Q: The target is a bacterial DUF86 domain-containing protein: MLSPEDAVRLRHMLEATEKAMTFSKNRTRADLDTDEQLTLALTRLLEIIGEAAAAVSESVRNQDTGISWRAIIGTRNRLIHGYFDVDKDIIWKIISQDLPHLLAELRRRLA

The starting binder is a nanobody, numbered sequentially along its chain: EVQLVESGGGVVQPGGSLRLSCVASRIKSGLFNMAWYRQTPGNQRDWLATIPFLVGPRYADSVKGRFTVSRDNAKNTVYLQMNSLRPEDTALYYCRDRYYGYWGQGTLVTVSS

The two are predicted to dock like this:
Amino acid sequence: MLSPEDAVRLRHMLEATEKAMTFSKNRTRADLDTDEQLTLALTRLLEIIGEAAAAVSESVRNQDTGISWRAIIGTRNRLIHGYFDVDKDIIWKIISQDLPHLLAELRRRLA
Amino acid sequence: EVQLVESGGGVVQPGGSLRLSCVASRIKSGLFNMAWYRQTPGNQRDWLATIPFLVGPRYADSVKGRFTVSRDNAKNTVYLQMNSLRPEDTALYYCRDRYYGYWGQGTLVTVSS
């Protein structure tokens, strides 16, 4: 049973996930090399997902093994090496291969 | 380039347990999406389990309840805990990196009847 506060945090994760998938629709990995606005937007959306996940109560996170909470929360730190180095290959892999599954899990919880 | 090394295979009696490891090198800590497969001679590799990056593990029906996949992100390692082993589990076991599609060389598990 989700508290109202936890439901809001899951909704923020869902909305950011949907936006990332929308912004990347009909795009390619190569577009991250030429479209800085897209790269910054996708990076920020991944940060938002992690921030919202961190605000979900520990009890919900501990009970819900269908979502990899530590991985989501730590994504920003894993993708950014120092102040100028963003791993575009991994950003693209997460968005293209992982976010669709996360979207499905979030929708299931908020239905 | 990503390299995957499986280990932990061996000979075990029916009903026994083994824990396989897959160590990934030349990747960022914890940034992997891995799957386990097995193969018997003359057959294609059968999918057993996936441990994705952002969601929980998934299992083939043939191993659900007996096999458990887990990860240690600090060591870039995925584990396959195999319990209640049967002779039909005898196979060469592979891990696969799903981001880039690399395979390990495999580790042999023999369940002697």
């Amino acid at each position: 049973m989700l508290s109202p506060e936890d439901a809001v945090r899951l909704r923020h994760m869902l909305e950011a996930t949907e936006k990332a998938m929308t912004f990347s629709k009909n795009r390619t990995r190569a577009d991250l090399d030429t479209d800085e606005q897209l790269t910054l937007a996708l990076t920020r959306l991944l940060e938002i997902i992690g921030e919202a996940a961190a605000a979900v109560s520990e009890s919900v996170r501990n009970q819900d093994t269908g979502i990899s909470w530590r991985a989501i929360i730590g994504t920003r730190n894993r993708l950014i090496h120092g102040y100028f180095d963003v791993d575009k290959d991994i950003i693209w892999k997460i968005i293209s291969q992982d976010l669709p599954h996360l979207l499905a899990e979030l929708r299931r919880r908020l239905a | 380039e990503v390299q995957l090394v499986e280990s932990g295979g061996g000979v075990v009696q029916p009903g026994g347990s083994l824990r396989l490891s897959c160590v990934a090198s030349r990747i960022k800590s914890g940034l992997f999406n891995m799957a386990w497969y097995r193969q018997t001679p003359g057959n294609q590799r059968d999918w057993l389990a996936t441990i994705p990056f952002l969601v929980g593990p998934r299992y083939a029906d043939s191993v659900k309840g007996r096999f458990t996949v887990s990860r240690d992100n600090a060591k870039n390692t995925v584990y396959l805990q195999m319990n209640s082993l049967r002779p039909e589990d005898t196979a060469l076991y592979y891990c696969r990196d799903r981001y880039y599609g690399y395979w390990g060389q495999g580790t042999l598990v023999t369940v002697s009847s």

Where do they meet?

A: On a mostly helical surface, where the target's Ile72, Ile90, Ile94 and Leu102 lie among charged residues such as Arg78, Lys93 and Asp98, beside loop residues Gly66 and Ser68. All three nanobody CDR loops take part. Every structure and outcome here is computed, with nothing measured in a lab.

Q: With the starting design as the incumbent, what does Leu54→Met in CDR2 do?

A: Predicted affinity is essentially unchanged, so the incumbent stays. Leucine rests against the target's Ala71, Ile72 and Asp98. Methionine gives up Ala71 but reaches Ile94, Leu99 and Leu102, keeping the backbone hydrogen bond to Ser68. A flexible hydrophobic chain seems to fit without adding much.

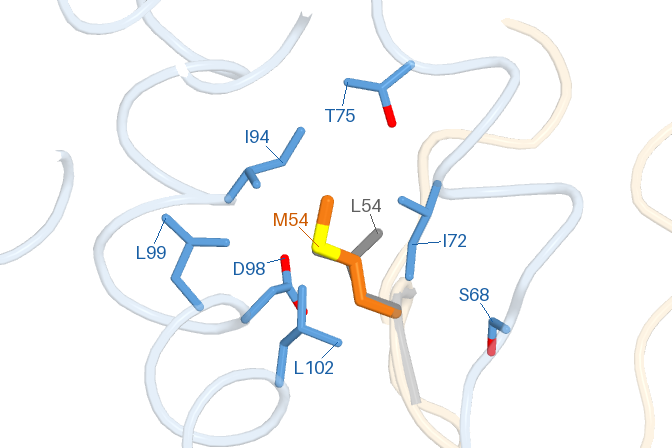
Leu54→Met near the target's Ile72, Ile94 and Leu102, with the old side chain gray, the new one orange and target residues blue. Each close-up shows one of several predicted models, with close polar atoms joined by dashes; a bond that most other predictions lack is treated as absent in the text.

Q: And Tyr99→Arg in CDR3?

A: It is strongly disfavored by the calculation. Tyrosine lies against the target's Lys93 and Asp98 and hydrogen-bonds to both, while the mutant cannot be placed reliably. Losing the ring and putting a positive charge beside Lys93 may both hurt.

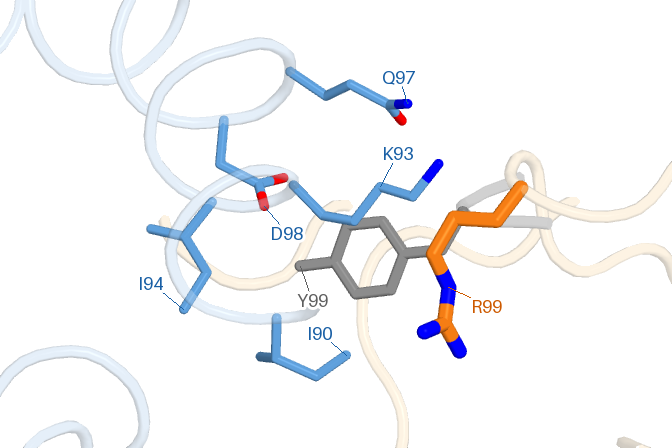
Tyr99→Arg, overlaid on the incumbent's pose, near the target's Lys93 and Asp98.

Q: What about Leu54→Val?

A: Predicted affinity decreases. Valine keeps the target's Ser68, Ile72 and Asp98 but loses Ala71, and the binder's neighboring Val55 loses touch with the target's Leu102 and Glu105. The shorter, beta-branched side chain probably fills this hydrophobic space less well.

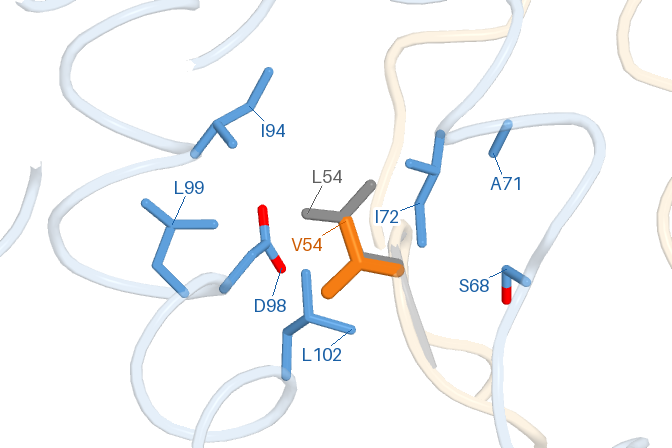
Leu54→Val among the target's Ala71, Ile72 and Asp98.

Q: Pro52→Glu together with Gly56→Ser, both in CDR2?

A: The pair is predicted to weaken binding greatly. Proline only grazes the target's Ser68, and glycine makes a backbone hydrogen bond with Gly66. The mutant has no dependable pose. Both original residues can shape a loop, so its geometry may suffer, but the blame cannot be divided.

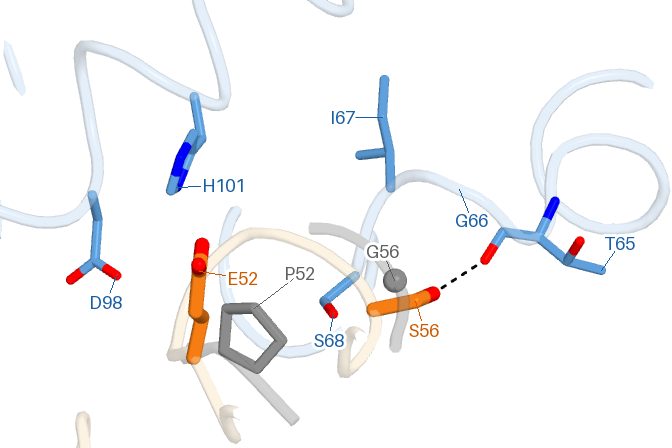
Pro52→Glu and Gly56→Ser near the target's Gly66, Ser68 and Asp98.

Q: Leu54→Ile with Arg98→Ile in CDR3?

A: Predicted affinity decreases sharply, and the binder's placement becomes uncertain. Its Arg98 merely brushes the target's Gln97, whereas Leu54 sits against Ile72. Isoleucine is beta-branched like valine and may fit position 54 poorly, though either mutation could be responsible.

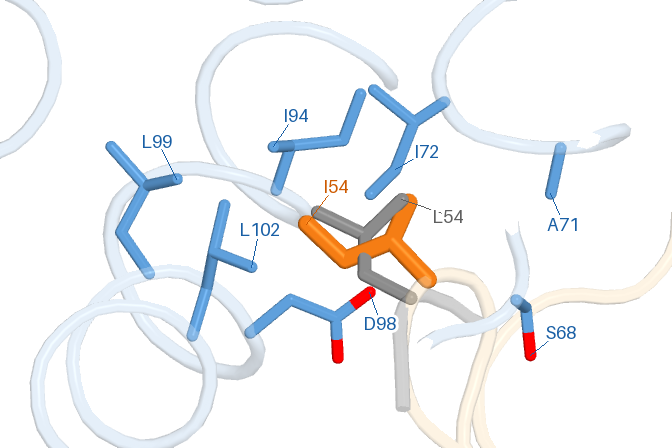
Leu54→Ile beside the target's Ala71, Ile72 and Ile94.

Q: How does Gly56→Gln fare with Tyr100→Asn in CDR3?

A: The calculation disfavors it. Glutamine keeps the backbone bond to the target's Gly66 and adds hydrogen bonds to Thr65 and Ser68. However, asparagine hardly reaches the target's Lys93, where tyrosine rested, and the binder's Tyr99 loses its backbone bond to that lysine. The loss around Lys93 may outweigh the polar gains.

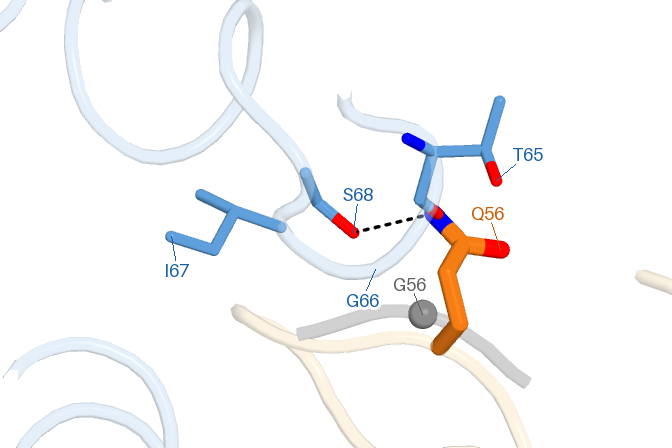
Gly56→Gln beside the target's Thr65, Gly66 and Ser68.

Q: Leu31→Arg in CDR1, plus Tyr100→His?

A: This mutant is heavily disfavored by the calculation and yields no trustworthy complex. Leucine lies against the target's Arg78 and Ile90, and tyrosine against Lys93. A new arginine could be repelled by Arg78, although the histidine may also contribute.

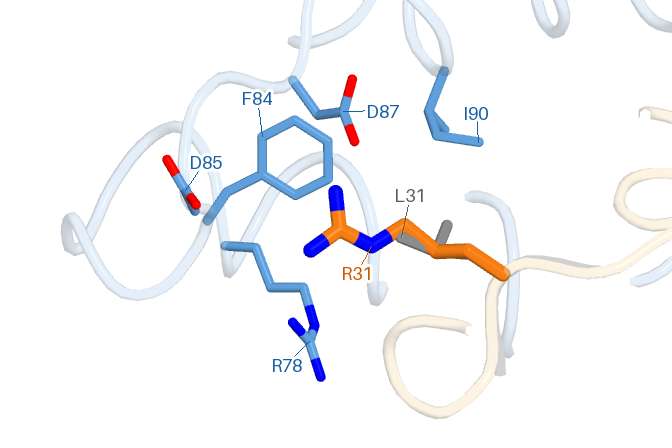
Leu31→Arg near the target's Arg78, Asp87 and Ile90.

Q: Arg58→Tyr in CDR2, with Tyr99→Asn?

A: A large decrease in affinity is predicted, with no settled pose. The binder's Arg58 only skims the target's His101, so the likelier cause is losing the ring that lies against Lys93 and Asp98. The pairing leaves that unproven.

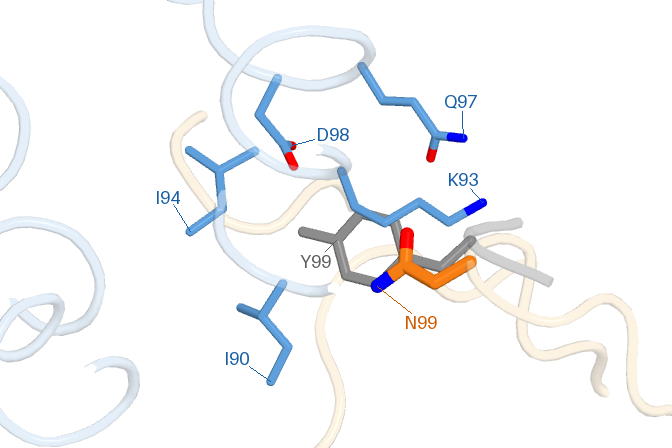
Tyr99→Asn near the target's Lys93, Ile94 and Asp98.

Q: What does Arg58→Thr do alone?

A: Predicted binding hardly moves. Arginine's faint contact with the target's His101 disappears, and threonine finds no steady partner, which suggests this position carries little load.

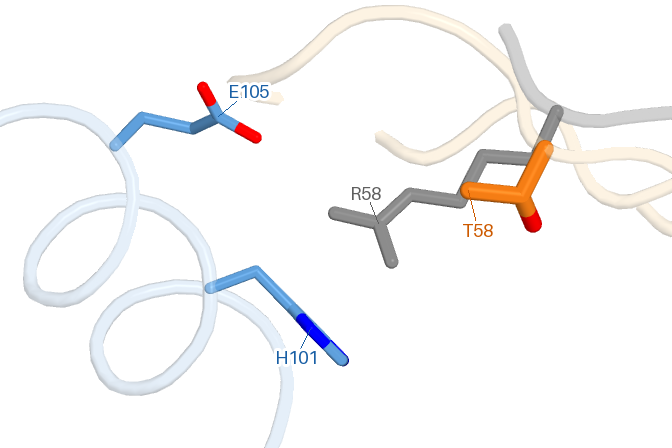
Arg58→Thr near the target's His101 and Glu105.

Q: Leu54→Phe and Val55→Phe together?

A: They are predicted to weaken binding severely. The original residues cover the target's Ile72, His101 and Leu102, and their backbones bond to Ser68. The mutant cannot be positioned with confidence, perhaps because adjacent rings are too bulky for such a close fit.

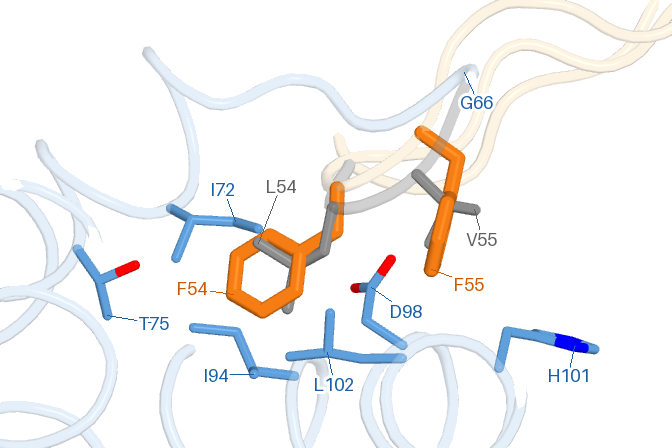
Leu54→Phe and Val55→Phe near the target's Ile72, His101 and Leu102.

Q: And Arg58→Lys?

A: The calculation rates it level with the incumbent, which stays. Lysine forms a salt bridge with the target's Glu105, where arginine just brushed His101. Ion pairs at an interface's edge often gain little because water competes for them, which may apply here.

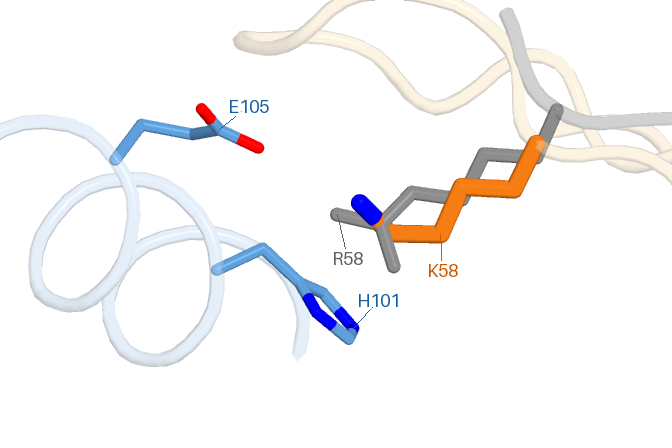
Arg58→Lys beside the target's His101 and Glu105.

Q: Leu31→Ser with Tyr99→Trp?

A: Predicted affinity stays about the same, and neither mutation is kept. Tryptophan retains tyrosine's hydrogen bonds and spreads onto the target's Ile90, Ile94 and Gln97, while serine nearly lets go of Arg78 and Ile90. A gain and a loss may be cancelling.

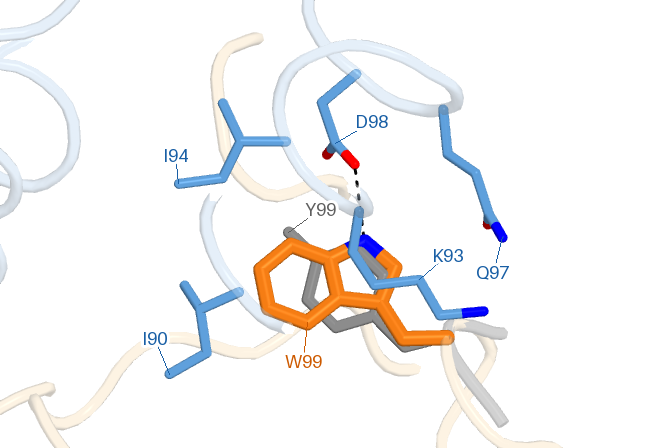
Tyr99→Trp against the target's Ile90, Lys93, Ile94 and Gln97.

Q: Ser29→Asn in CDR1, with Tyr99→Phe?

A: The combination is predicted to weaken binding. Asparagine keeps serine's backbone bond to the target's Arg78. Phenylalanine reaches Ile90 and Ile94 but, lacking a hydroxyl, loses the hydrogen bond to Asp98. The binder's Lys28 also loses its salt bridge to the target's Asp87, and Tyr100 leaves Lys93. New hydrogen bonds from CDR2 apparently fail to compensate.

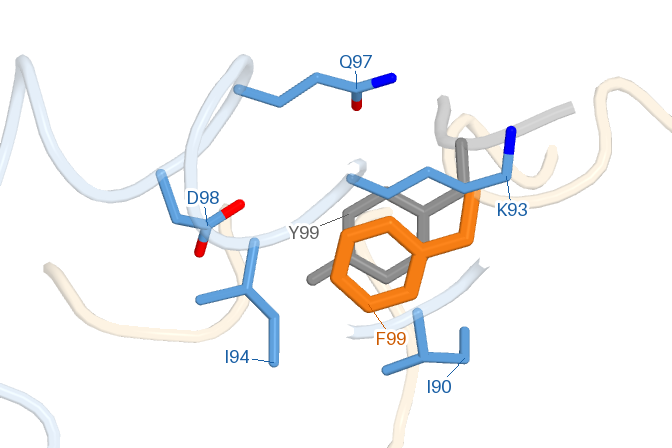
Tyr99→Phe near the target's Ile90, Ile94 and Asp98.

Q: What happens with Leu54→Arg?

A: Predicted affinity decreases steeply, and no reliable pose emerges. Leucine nestles against the target's Ala71 and Ile72, and burying a charge in those largely hydrophobic surroundings is probably costly, even with Asp98 nearby.

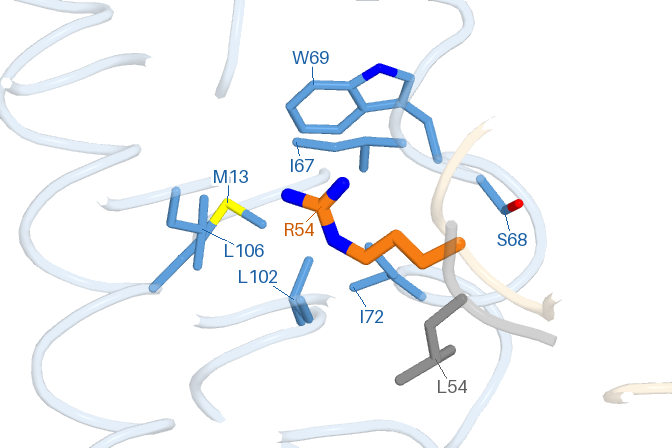
Leu54→Arg, overlaid on the incumbent's pose, near the target's Ile67, Ile72 and Leu102.

Q: Phe53→Leu in CDR2?

A: Predicted affinity increases, and this mutant becomes the incumbent. Phenylalanine touches the target's Ala71 and Ile94. Leucine keeps Ile94 and adds a backbone hydrogen bond to Asp98, while the binder's Tyr99 reaches the target's Ile90. The smaller side chain may let the loops seat better, though that backbone bond also appears in disfavored mutants and cannot be the whole explanation.

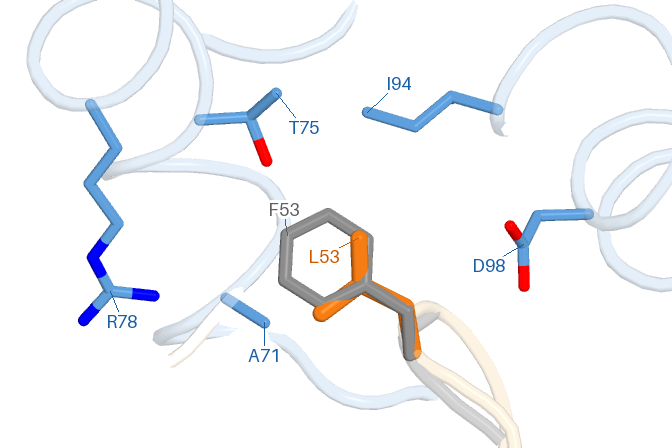
Phe53→Leu among the target's Ala71, Ile94 and Asp98.

Q: With Leu53 in place, what about Ser29→Trp and Arg98→Glu?

A: The calculation strongly disfavors them, leaving the pose undefined. Serine only grazes the target's Arg78, and arginine its Gln97, so lost contacts explain little. Tryptophan may crowd its surroundings, or glutamate may repel the target's Asp98.

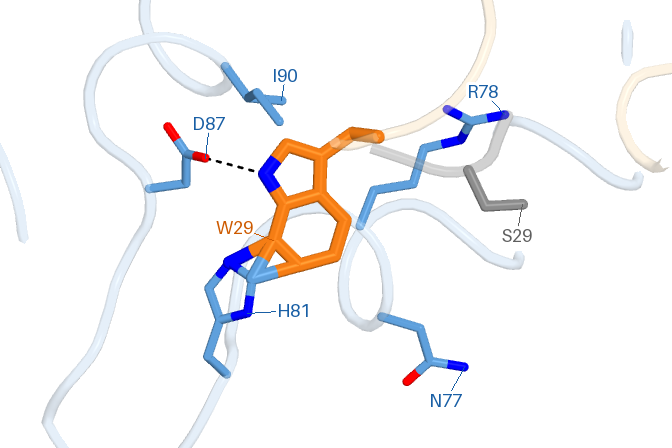
Ser29→Trp near the target's Arg78, His81 and Asp87.

Q: Pro52→Phe with Tyr99→Trp?

A: This pair is predicted to strengthen binding and gives the new incumbent. Phenylalanine lies against the target's His101, where proline only skimmed Asp98. Tryptophan keeps tyrosine's hydrogen bonds and extends to Ile94 and Gln97. The binder's Arg58 gains a salt bridge to the target's Glu105, although the binder's Asn33 and Leu53 lose their hydrogen bonds to the target's Asp98. Broader aromatic contact may explain the gain, but neither mutation can be credited alone.

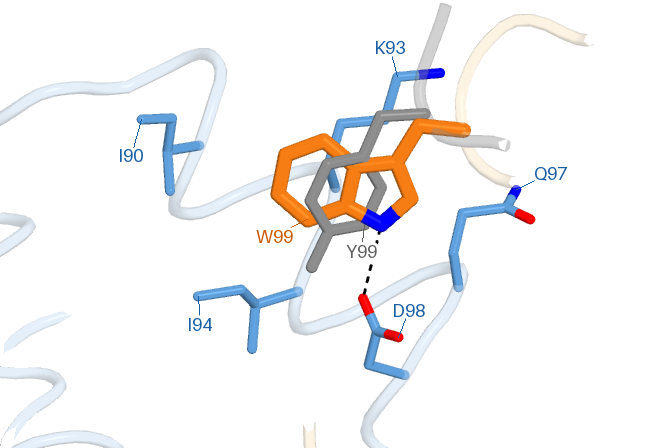
Tyr99→Trp against the target's Lys93, Ile94, Gln97 and Asp98.

Q: Which design is best overall?

A: The one carrying Pro52→Phe, Phe53→Leu and Tyr99→Trp, whose predicted affinity is far above the starting design's: EVQLVESGGGVVQPGGSLRLSCVASRIKSGLFNMAWYRQTPGNQRDWLATIFLLVGPRYADSVKGRFTVSRDNAKNTVYLQMNSLRPEDTALYYCRDRWYGYWGQGTLVTVSS

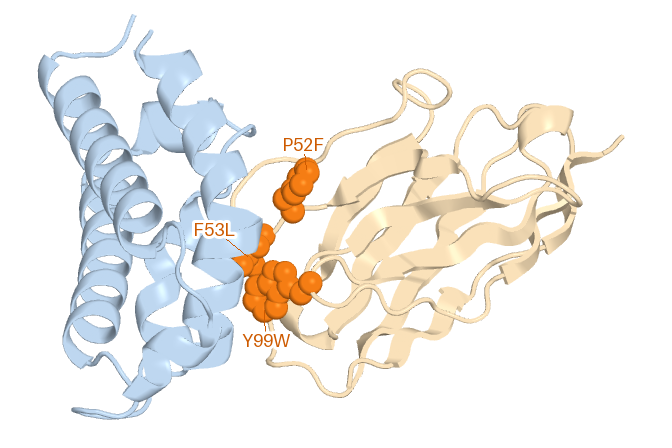
The final complex, target pale blue and binder pale orange, with side chains that differ from the start as orange spheres.

Q: What does this target want from a binder?

A: The predictions favor a CDR2 whose backbone bonds to the target's Gly66 and Ser68 while medium-sized hydrophobic side chains cover the helices. That means leucine at binder position 53 against the target's Ile94, leucine or methionine at 54 against Ile72 and Leu102, and valine retained at 55. At binder position 99 they favor an aromatic residue that can donate a hydrogen bond to the target's Asp98, with the best result from Trp99 accompanied by Phe52 against the target's His101.

The best design also keeps Leu31 against the target's Arg78 and Ile90, Tyr100 against Lys93, and salt bridges from its Lys28 and Arg98 to the target's Asp87 and Asp98. Binder position 58 tolerates threonine or lysine in the starting design. The calculation argues against arginine at binder positions 54 or 99, valine at 54, and paired phenylalanines at 54 and 55. Extra polar contacts at the rim do not by themselves raise predicted affinity.